Student: The binder covers a mostly helical patch of guanylate kinase from Planctomycetota, where hydrophobic and aromatic side chains lie among charged ones.

The target's sequence is: MNEKKSQNTNKKGRLIIISGPSGSGKTTICKQLVKNPKVNRSVSFTTREPRDSEKEGVDYCFVKKSEFEKLVEKGKFIEYADYCGSLYGTPIEPIKEAIHNGETFILAIDVRGALKIMEKIHEVTSIFIMTPDDNTLKQRLRKRLTDSEVEIRKRFKQAKEEMKYSKYYDYCVINDKLDDAVKEIEKILNL

The starting minibinder, 63 residues long, is: SLFTKEELRKMKKLFLVLLGWMFYRIVRAYEGAGDEEMRQKMFALLERVTKRLIEIFDELIRQ

Folding the sequences together gives this model.
Amino acid sequence: MNEKKSQNTNKKGRLIIISGPSGSGKTTICKQLVKNPKVNRSVSFTTREPRDSEKEGVDYCFVKKSEFEKLVEKGKFIEYADYCGSLYGTPIEPIKEAIHNGETFILAIDVRGALKIMEKIHEVTSIFIMTPDDNTLKQRLRKRLTDSEVEIRKRFKQAKEEMKYSKYYDYCVINDKLDDAVKEIEKILNL
Amino acid sequence: SLFTKEELRKMKKLFLVLLGWMFYRIVRAYEGAGDEEMRQKMFALLERVTKRLIEIFDELIRQ
């Protein structure tokens, strides 16, 4: 784990929620944002097995279900949910540390988790990432999914419904060009 | 006025969270014969309420 330089100031850190459907470019945007040393992001816990390209402590903290359940009992997650038979949880302690250290801390999470956190913490800034149009969304989904047209249509319909959540977020950012979307978010966050 | 701009912004955020949960429940509503028509009617109503509420709060905050 890379050491981050902390600032011992009176300035309180802040929590940022970033949501967006598959194909919106949310993950790539978050990777660019954390290049700023004052910006960090949460690493979720999951009970699913890591994929070939995923790294422990970077993509997820991979744990067994029994360990996950112990963390739930100890109140270690601000939110957790079941997705397709696997558990996902957002840890509280990194949030507390980021706020204490004056950092801008990103939670890249889905809408259900976002709503749970927003009802618990009213000082959260929320940003929803969209594509500029339907064709761009379809093209980006095709690049991620190597699969049948039937599967792509199902994912597209799901993403379109997710896009409707944007009106419940503080900001909506259209990801047409990555650099422009990142700059817009940095302006929103005064970075 | 009865509320400060900061209080109005907090109230707006609270109402948007509540409406977001209502929208989530509609997304998860039962599918079947006639249910999709009902889902679309509920989406349309909620969208109109959401738009109107945002307009009201934004006007109050501007004053």

How should I read its variants?

Tutor: All structures and binding outcomes here are computed predictions, not experimental measurements. Each variant is compared with the template, the best design so far.

Student: Does Val27Asn favour binding or disfavour it?

Tutor: Neither, the prediction suggests. In the binder's first helix, Val27 only grazes target Tyr165, and asparagine grazes target Glu161 as well. Neither side chain seems to contribute much, and the template stays.

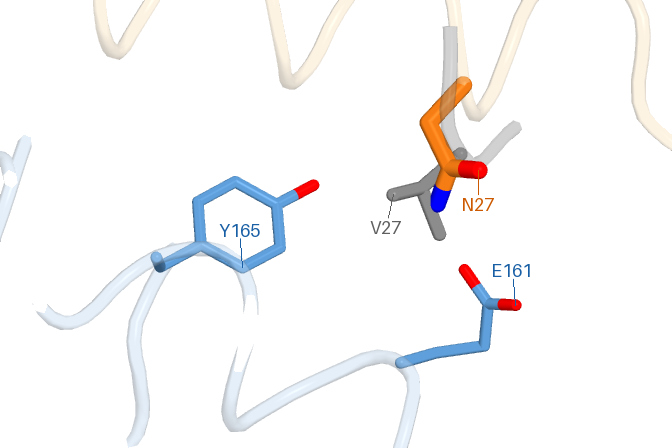
Val27Asn beside target Glu161 and Tyr165, with the old side chain gray, the new one orange and target residues blue. Dashes in these pictures mark polar contacts in a single prediction; the description keeps to bonds found in a majority of the models.

Student: Is Lys10Glu a stronger binder, a weaker binder, or no change?

Tutor: A far weaker binder, as modelled. Lys10, in the first helix, rests against target His122, whereas the glutamate variant cannot be placed reliably. The charge reversal may be responsible, perhaps because this end of the site includes the target's acidic Asp170.

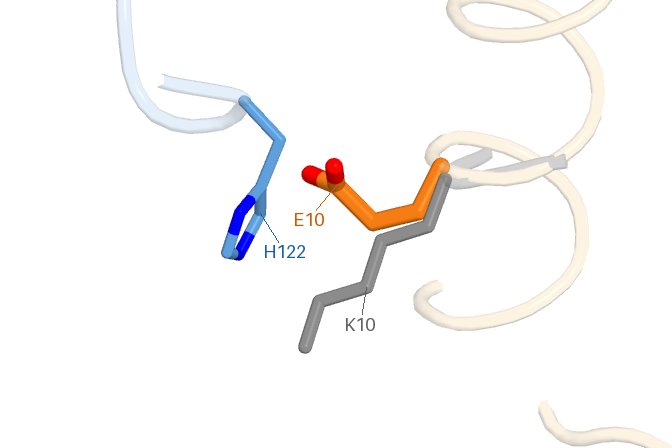
Lys10Glu laid onto the template's pose, beside target His122.

Student: Would you label Lys13Trp a gain, a loss, or neutral?

Tutor: A large predicted loss. Lys13, one turn along, forms a salt bridge with target Asp170 and a hydrogen bond to the backbone of target Val124. With tryptophan, no dependable pose emerges. A bulky, uncharged ring presumably cannot replace an amino group that serves both partners.

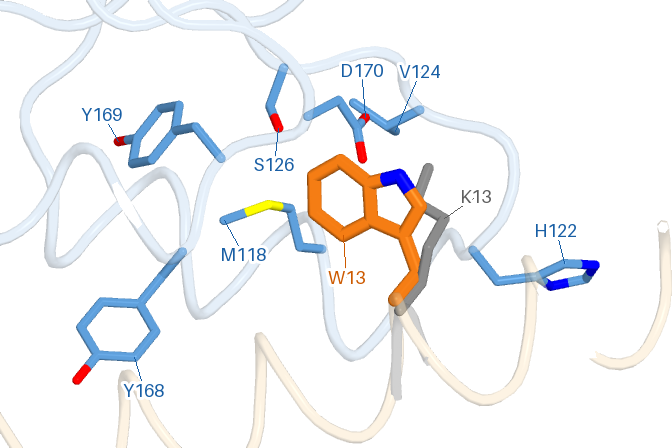
Lys13Trp laid onto the template's pose, among target residues including His122, Val124 and Asp170.

Student: Does Arg39Lys reduce affinity?

Tutor: No, predicted affinity increases, and this becomes the template. From the binder's second helix, both residues form a salt bridge with target Glu161, so the contacts alone don't explain the preference for lysine.

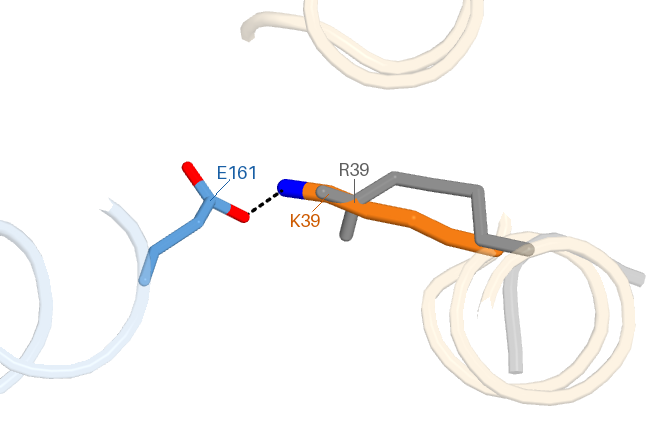
Arg39Lys beside target Glu161.

Student: What's the verdict on Leu16Asn with Tyr24Trp?

Tutor: Unfavourable, with much weaker binding expected. Both lie in the first helix. Leu16 packs against target Tyr168, which asparagine hardly reaches, while tryptophan keeps Tyr24's contact with target Arg112. Binder Lys13 also loses a hydrogen bond to the backbone of target His122. Lost hydrophobic packing is a plausible cause, but the two swaps can't be separated.

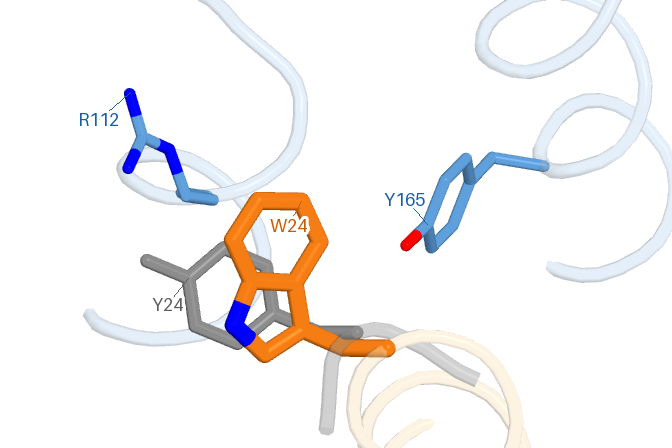
Tyr24Trp beside target Arg112 and Tyr165.

Student: Does Lys10Arg favour binding or disfavour it?

Tutor: Neither, by the prediction. Arginine gives up lysine's contact with target His122 and finds no lasting replacement. Set beside the glutamate result, this suggests that charge matters more here than that particular contact.

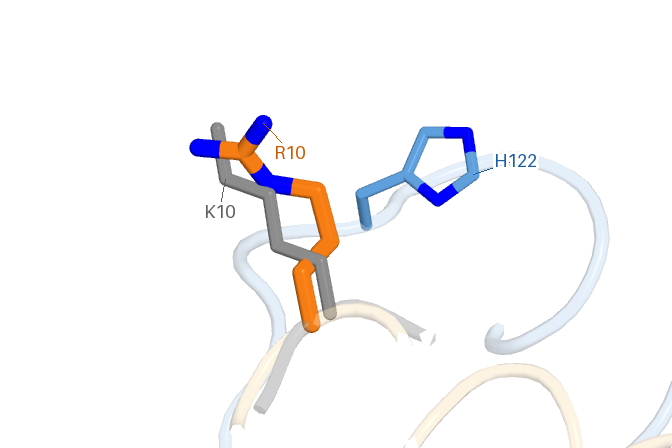
Lys10Arg beside target His122.

Student: Where does Lys10Glu with Val17Gly belong: stronger, weaker, or no change?

Tutor: Far weaker in the modelling. In the template, Lys10 meets target His122, and Val17, on the same helix, packs against target Met118 and Glu119. The variant has no reliable pose. Glycine removes a packing side chain and may loosen the helix, but Lys10Glu is very damaging alone, so glycine's share is unknown.

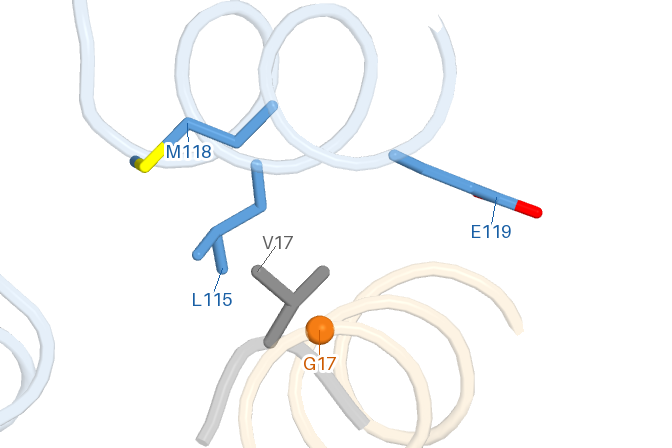
Val17Gly beside target Leu115, Met118 and Glu119.

Student: Is Leu16Val a gain, a loss, or neutral?

Tutor: A predicted loss. Valine still packs against target Tyr168, but other contacts rearrange. Binder Phe23 leaves target Lys164 and Tyr165, and binder Glu36 nears the like-charged target Glu161, although binder Leu18 and Tyr24 gain some packing. Leucine's longer reach may seat the helix better.

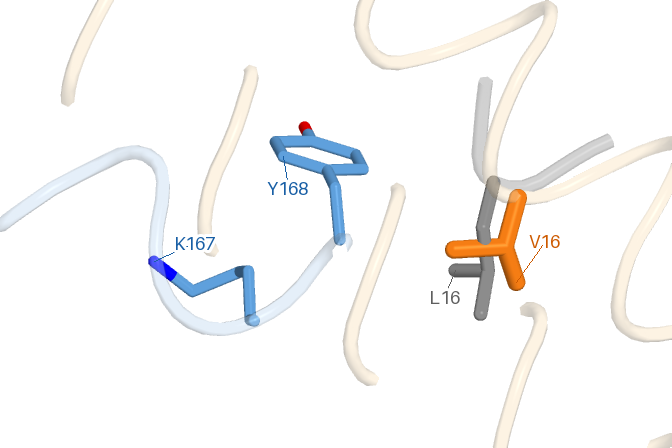
Leu16Val beside target Lys167 and Tyr168.

Student: Does Gly20Leu with Phe43Leu reduce affinity?

Tutor: Yes, computed affinity falls sharply. Gly20, in the first helix, lightly touches target Leu115, Tyr165 and Tyr168, while Phe43, in the second, lies against target Glu161. The variant's placement is uncertain. Leucine may crowd the space at position 20, though losing the aromatic ring at 43 could also matter.

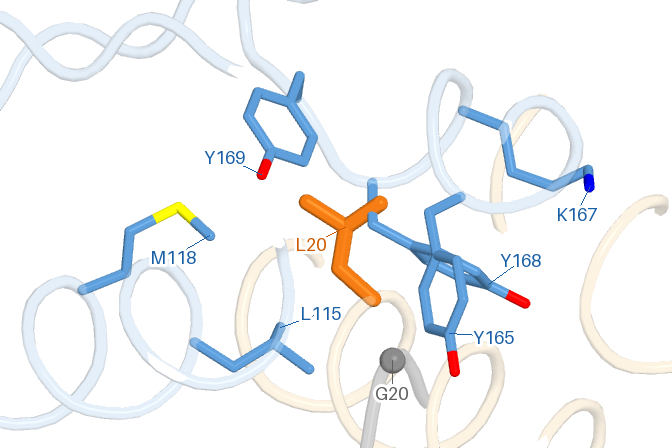
Gly20Leu laid onto the template's pose, among target residues including Leu115, Tyr165 and Tyr168.

Student: What's the verdict on Leu18Lys?

Tutor: Favourable: predicted binding improves greatly, and this becomes the template. Leu18, in the first helix, has no consistent partner, whereas lysine forms a salt bridge with target Glu119. Binder Tyr24 also gains packing against target Val111 and Leu115.

There are apparent costs. Binder Lys13 and Trp21 lose hydrogen bonds to target His122 and Glu119 respectively, binder Leu19 leaves target Tyr168, and binder Glu31 approaches target Glu161. The new charge pair and packing seem to outweigh them.

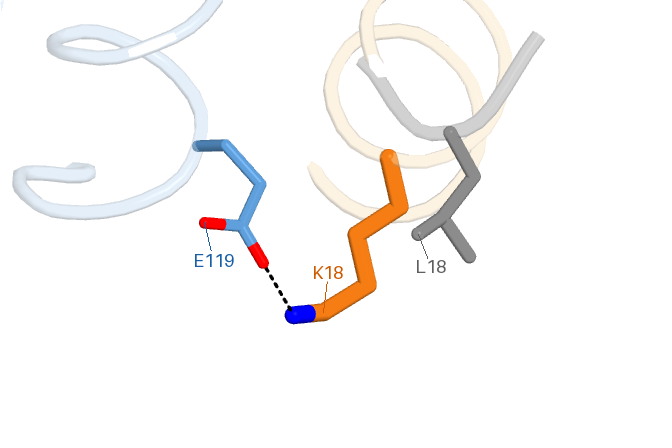
Leu18Lys beside target Glu119.

Student: Does Leu14Pro favour binding or disfavour it?

Tutor: It strongly disfavours it in the prediction. Leu14 rests on target His122, and the proline variant finds no convincing pose. Proline lacks the backbone hydrogen that helical bonding needs, so it probably distorts the first helix right beside binder Lys13.

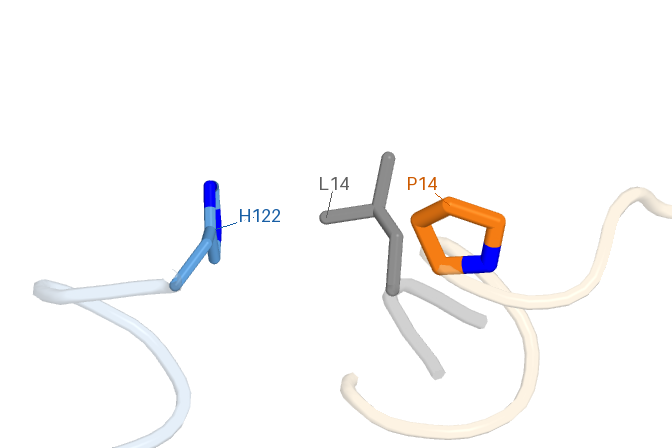
Leu14Pro laid onto the template's pose, beside target His122.

Student: How would you sort Arg28Glu with Leu46Ala: stronger, weaker, or no change?

Tutor: A stronger predicted binder, so both swaps enter the template. Arg28, in the first helix, has no stable contact, but glutamate packs against target Arg112 and forms a salt bridge with it. In the second helix, Leu46 packs against target Tyr165 and Tyr168, while alanine only skims target Lys167 and Tyr168. Binder Leu19 also returns to Tyr168. The charge match is a likely contributor, but neither swap is tested alone.

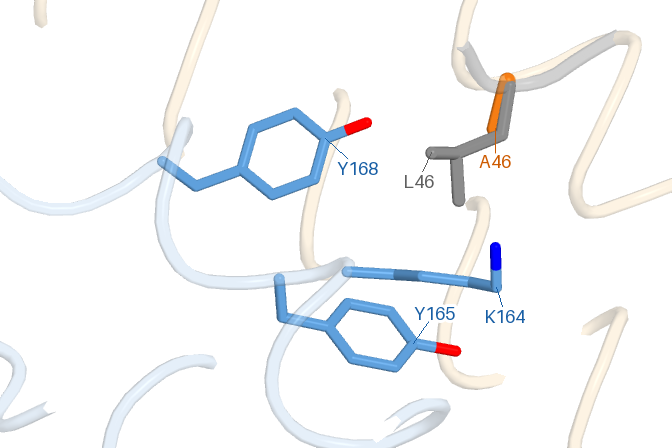
Leu46Ala beside target Lys164, Tyr165 and Tyr168.

Student: Gain, loss, or neutral for Trp21Leu?

Tutor: Neutral, as computed, so tryptophan stays. From the middle of the first helix, it covers target Arg112, Leu115, Lys116 and Glu119. Leucine keeps all but Arg112, suggesting that a smaller hydrophobic side chain can do the job.

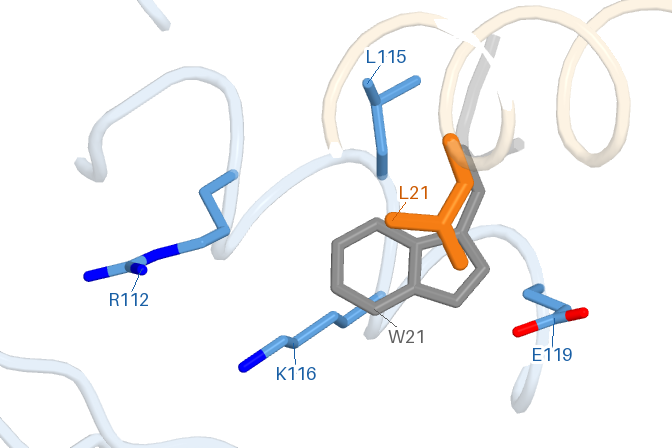
Trp21Leu beside target Arg112, Leu115, Lys116 and Glu119.

Student: Does Leu19Tyr reduce affinity?

Tutor: No, modelled affinity seems steady. Leu19, in the first helix, packs against target Tyr168, which tyrosine merely brushes. That contact comes and goes between templates, so it may be a minor one.

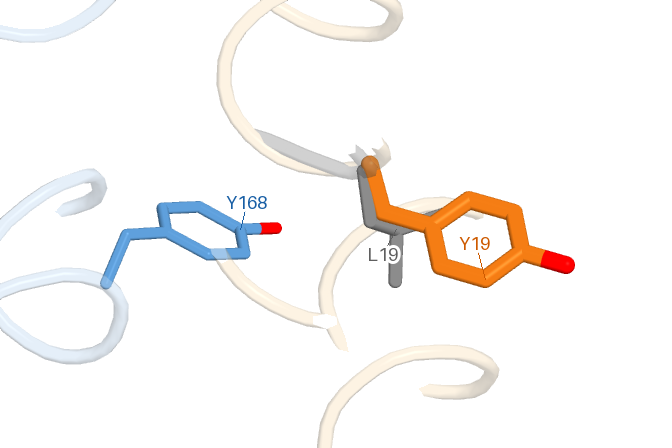
Leu19Tyr beside target Tyr168.

Student: What's the verdict on Glu6Gly?

Tutor: Neutral, with predicted binding about the same. Neither residue holds a contact with the target from this spot near the start of the first helix, which probably explains the tolerance.

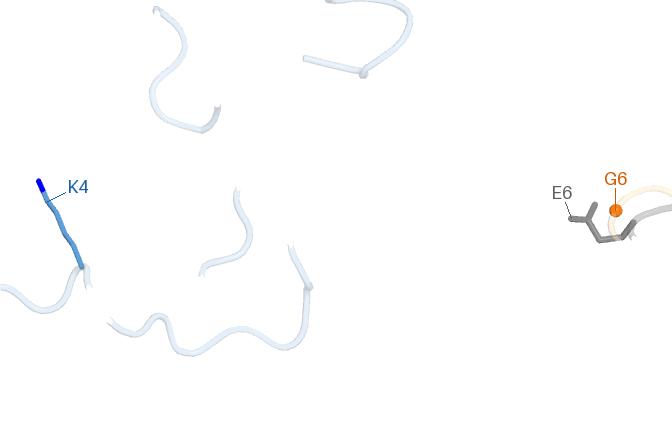
Glu6Gly shown with target Lys4.

Student: Does Gly20Trp favour binding or disfavour it?

Tutor: It heavily disfavours predicted binding. Tryptophan presses against target Leu115, Tyr165 and Tyr168, which glycine only skims, and the binder shifts. Binder Lys13, Trp21 and Tyr24 pick up new contacts, but binder Lys18 loses its salt bridge with target Glu119. Binder Leu19 and Trp21 also come away from target Tyr168 and Arg112 respectively. Glycine probably lets the helix sit close, which also fits the variant containing Gly20Leu.

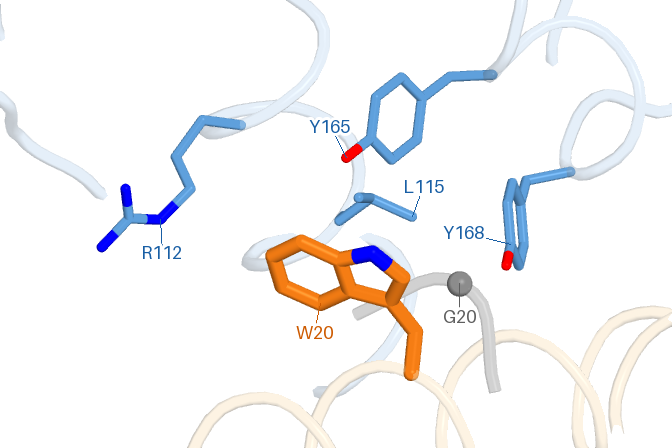
Gly20Trp beside target Arg112, Leu115, Tyr165 and Tyr168.

Student: Is Phe23Asn a stronger binder, a weaker binder, or no change?

Tutor: No real change is predicted. In this template, Phe23 of the first helix only brushes target Tyr165 and Tyr168. Asparagine makes a hydrogen bond to Tyr168, but that may just repay the cost of drawing polar groups out of water.

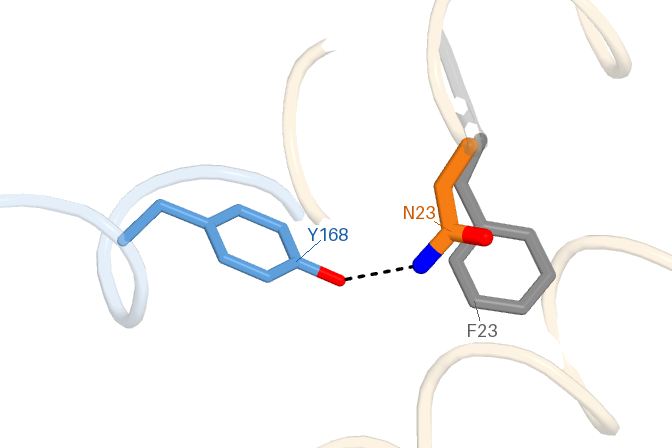
Phe23Asn beside target Tyr168.

Student: Which design comes out best overall?

Tutor: The template carrying Leu18Lys, Arg28Glu, Arg39Lys and Leu46Ala, which is predicted to bind far better than the start, with a confidently modelled interface.

Its sequence is: SLFTKEELRKMKKLFLVKLGWMFYRIVEAYEGAGDEEMKQKMFALAERVTKRLIEIFDELIRQ

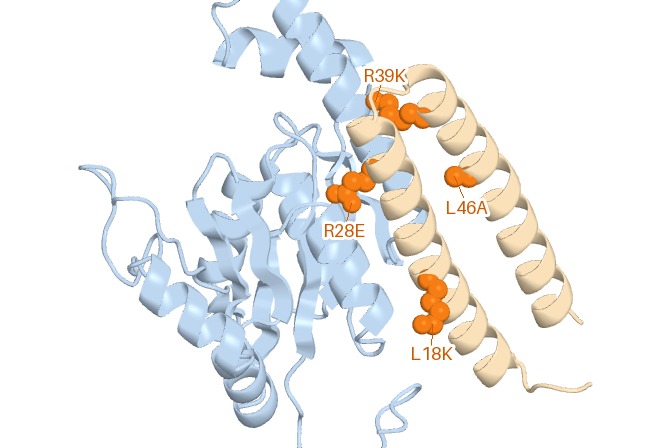
The final complex, with the target pale blue, the binder pale orange and side chains that differ from the start as orange spheres.

Student: So what does this target want from a binder?

Tutor: The predictions favour a close-fitting helix with a hydrophobic centre and matched charges around it. Binder Lys13 pairs with target Asp170, Lys18 with target Glu119, Glu28 with target Arg112, and Lys39 with target Glu161.

In the centre, they favour leucine at binder position 16, against target Tyr168, and glycine at 20. Binder Val17, Tyr24 and either tryptophan or leucine at 21 cover the target helix around Leu115. From the second helix, Phe43 and Thr50 meet target Tyr165 and Tyr168. No single swap tests positions 17, 24, 43 or 50, so their preferences are less certain, while 6, 19, 23 and 27 tolerate the swaps tried.

The predictions argue against a negative charge at binder position 10, a bulky neutral ring at 13, proline at 14, a shorter side chain at 16 and bulk at 20.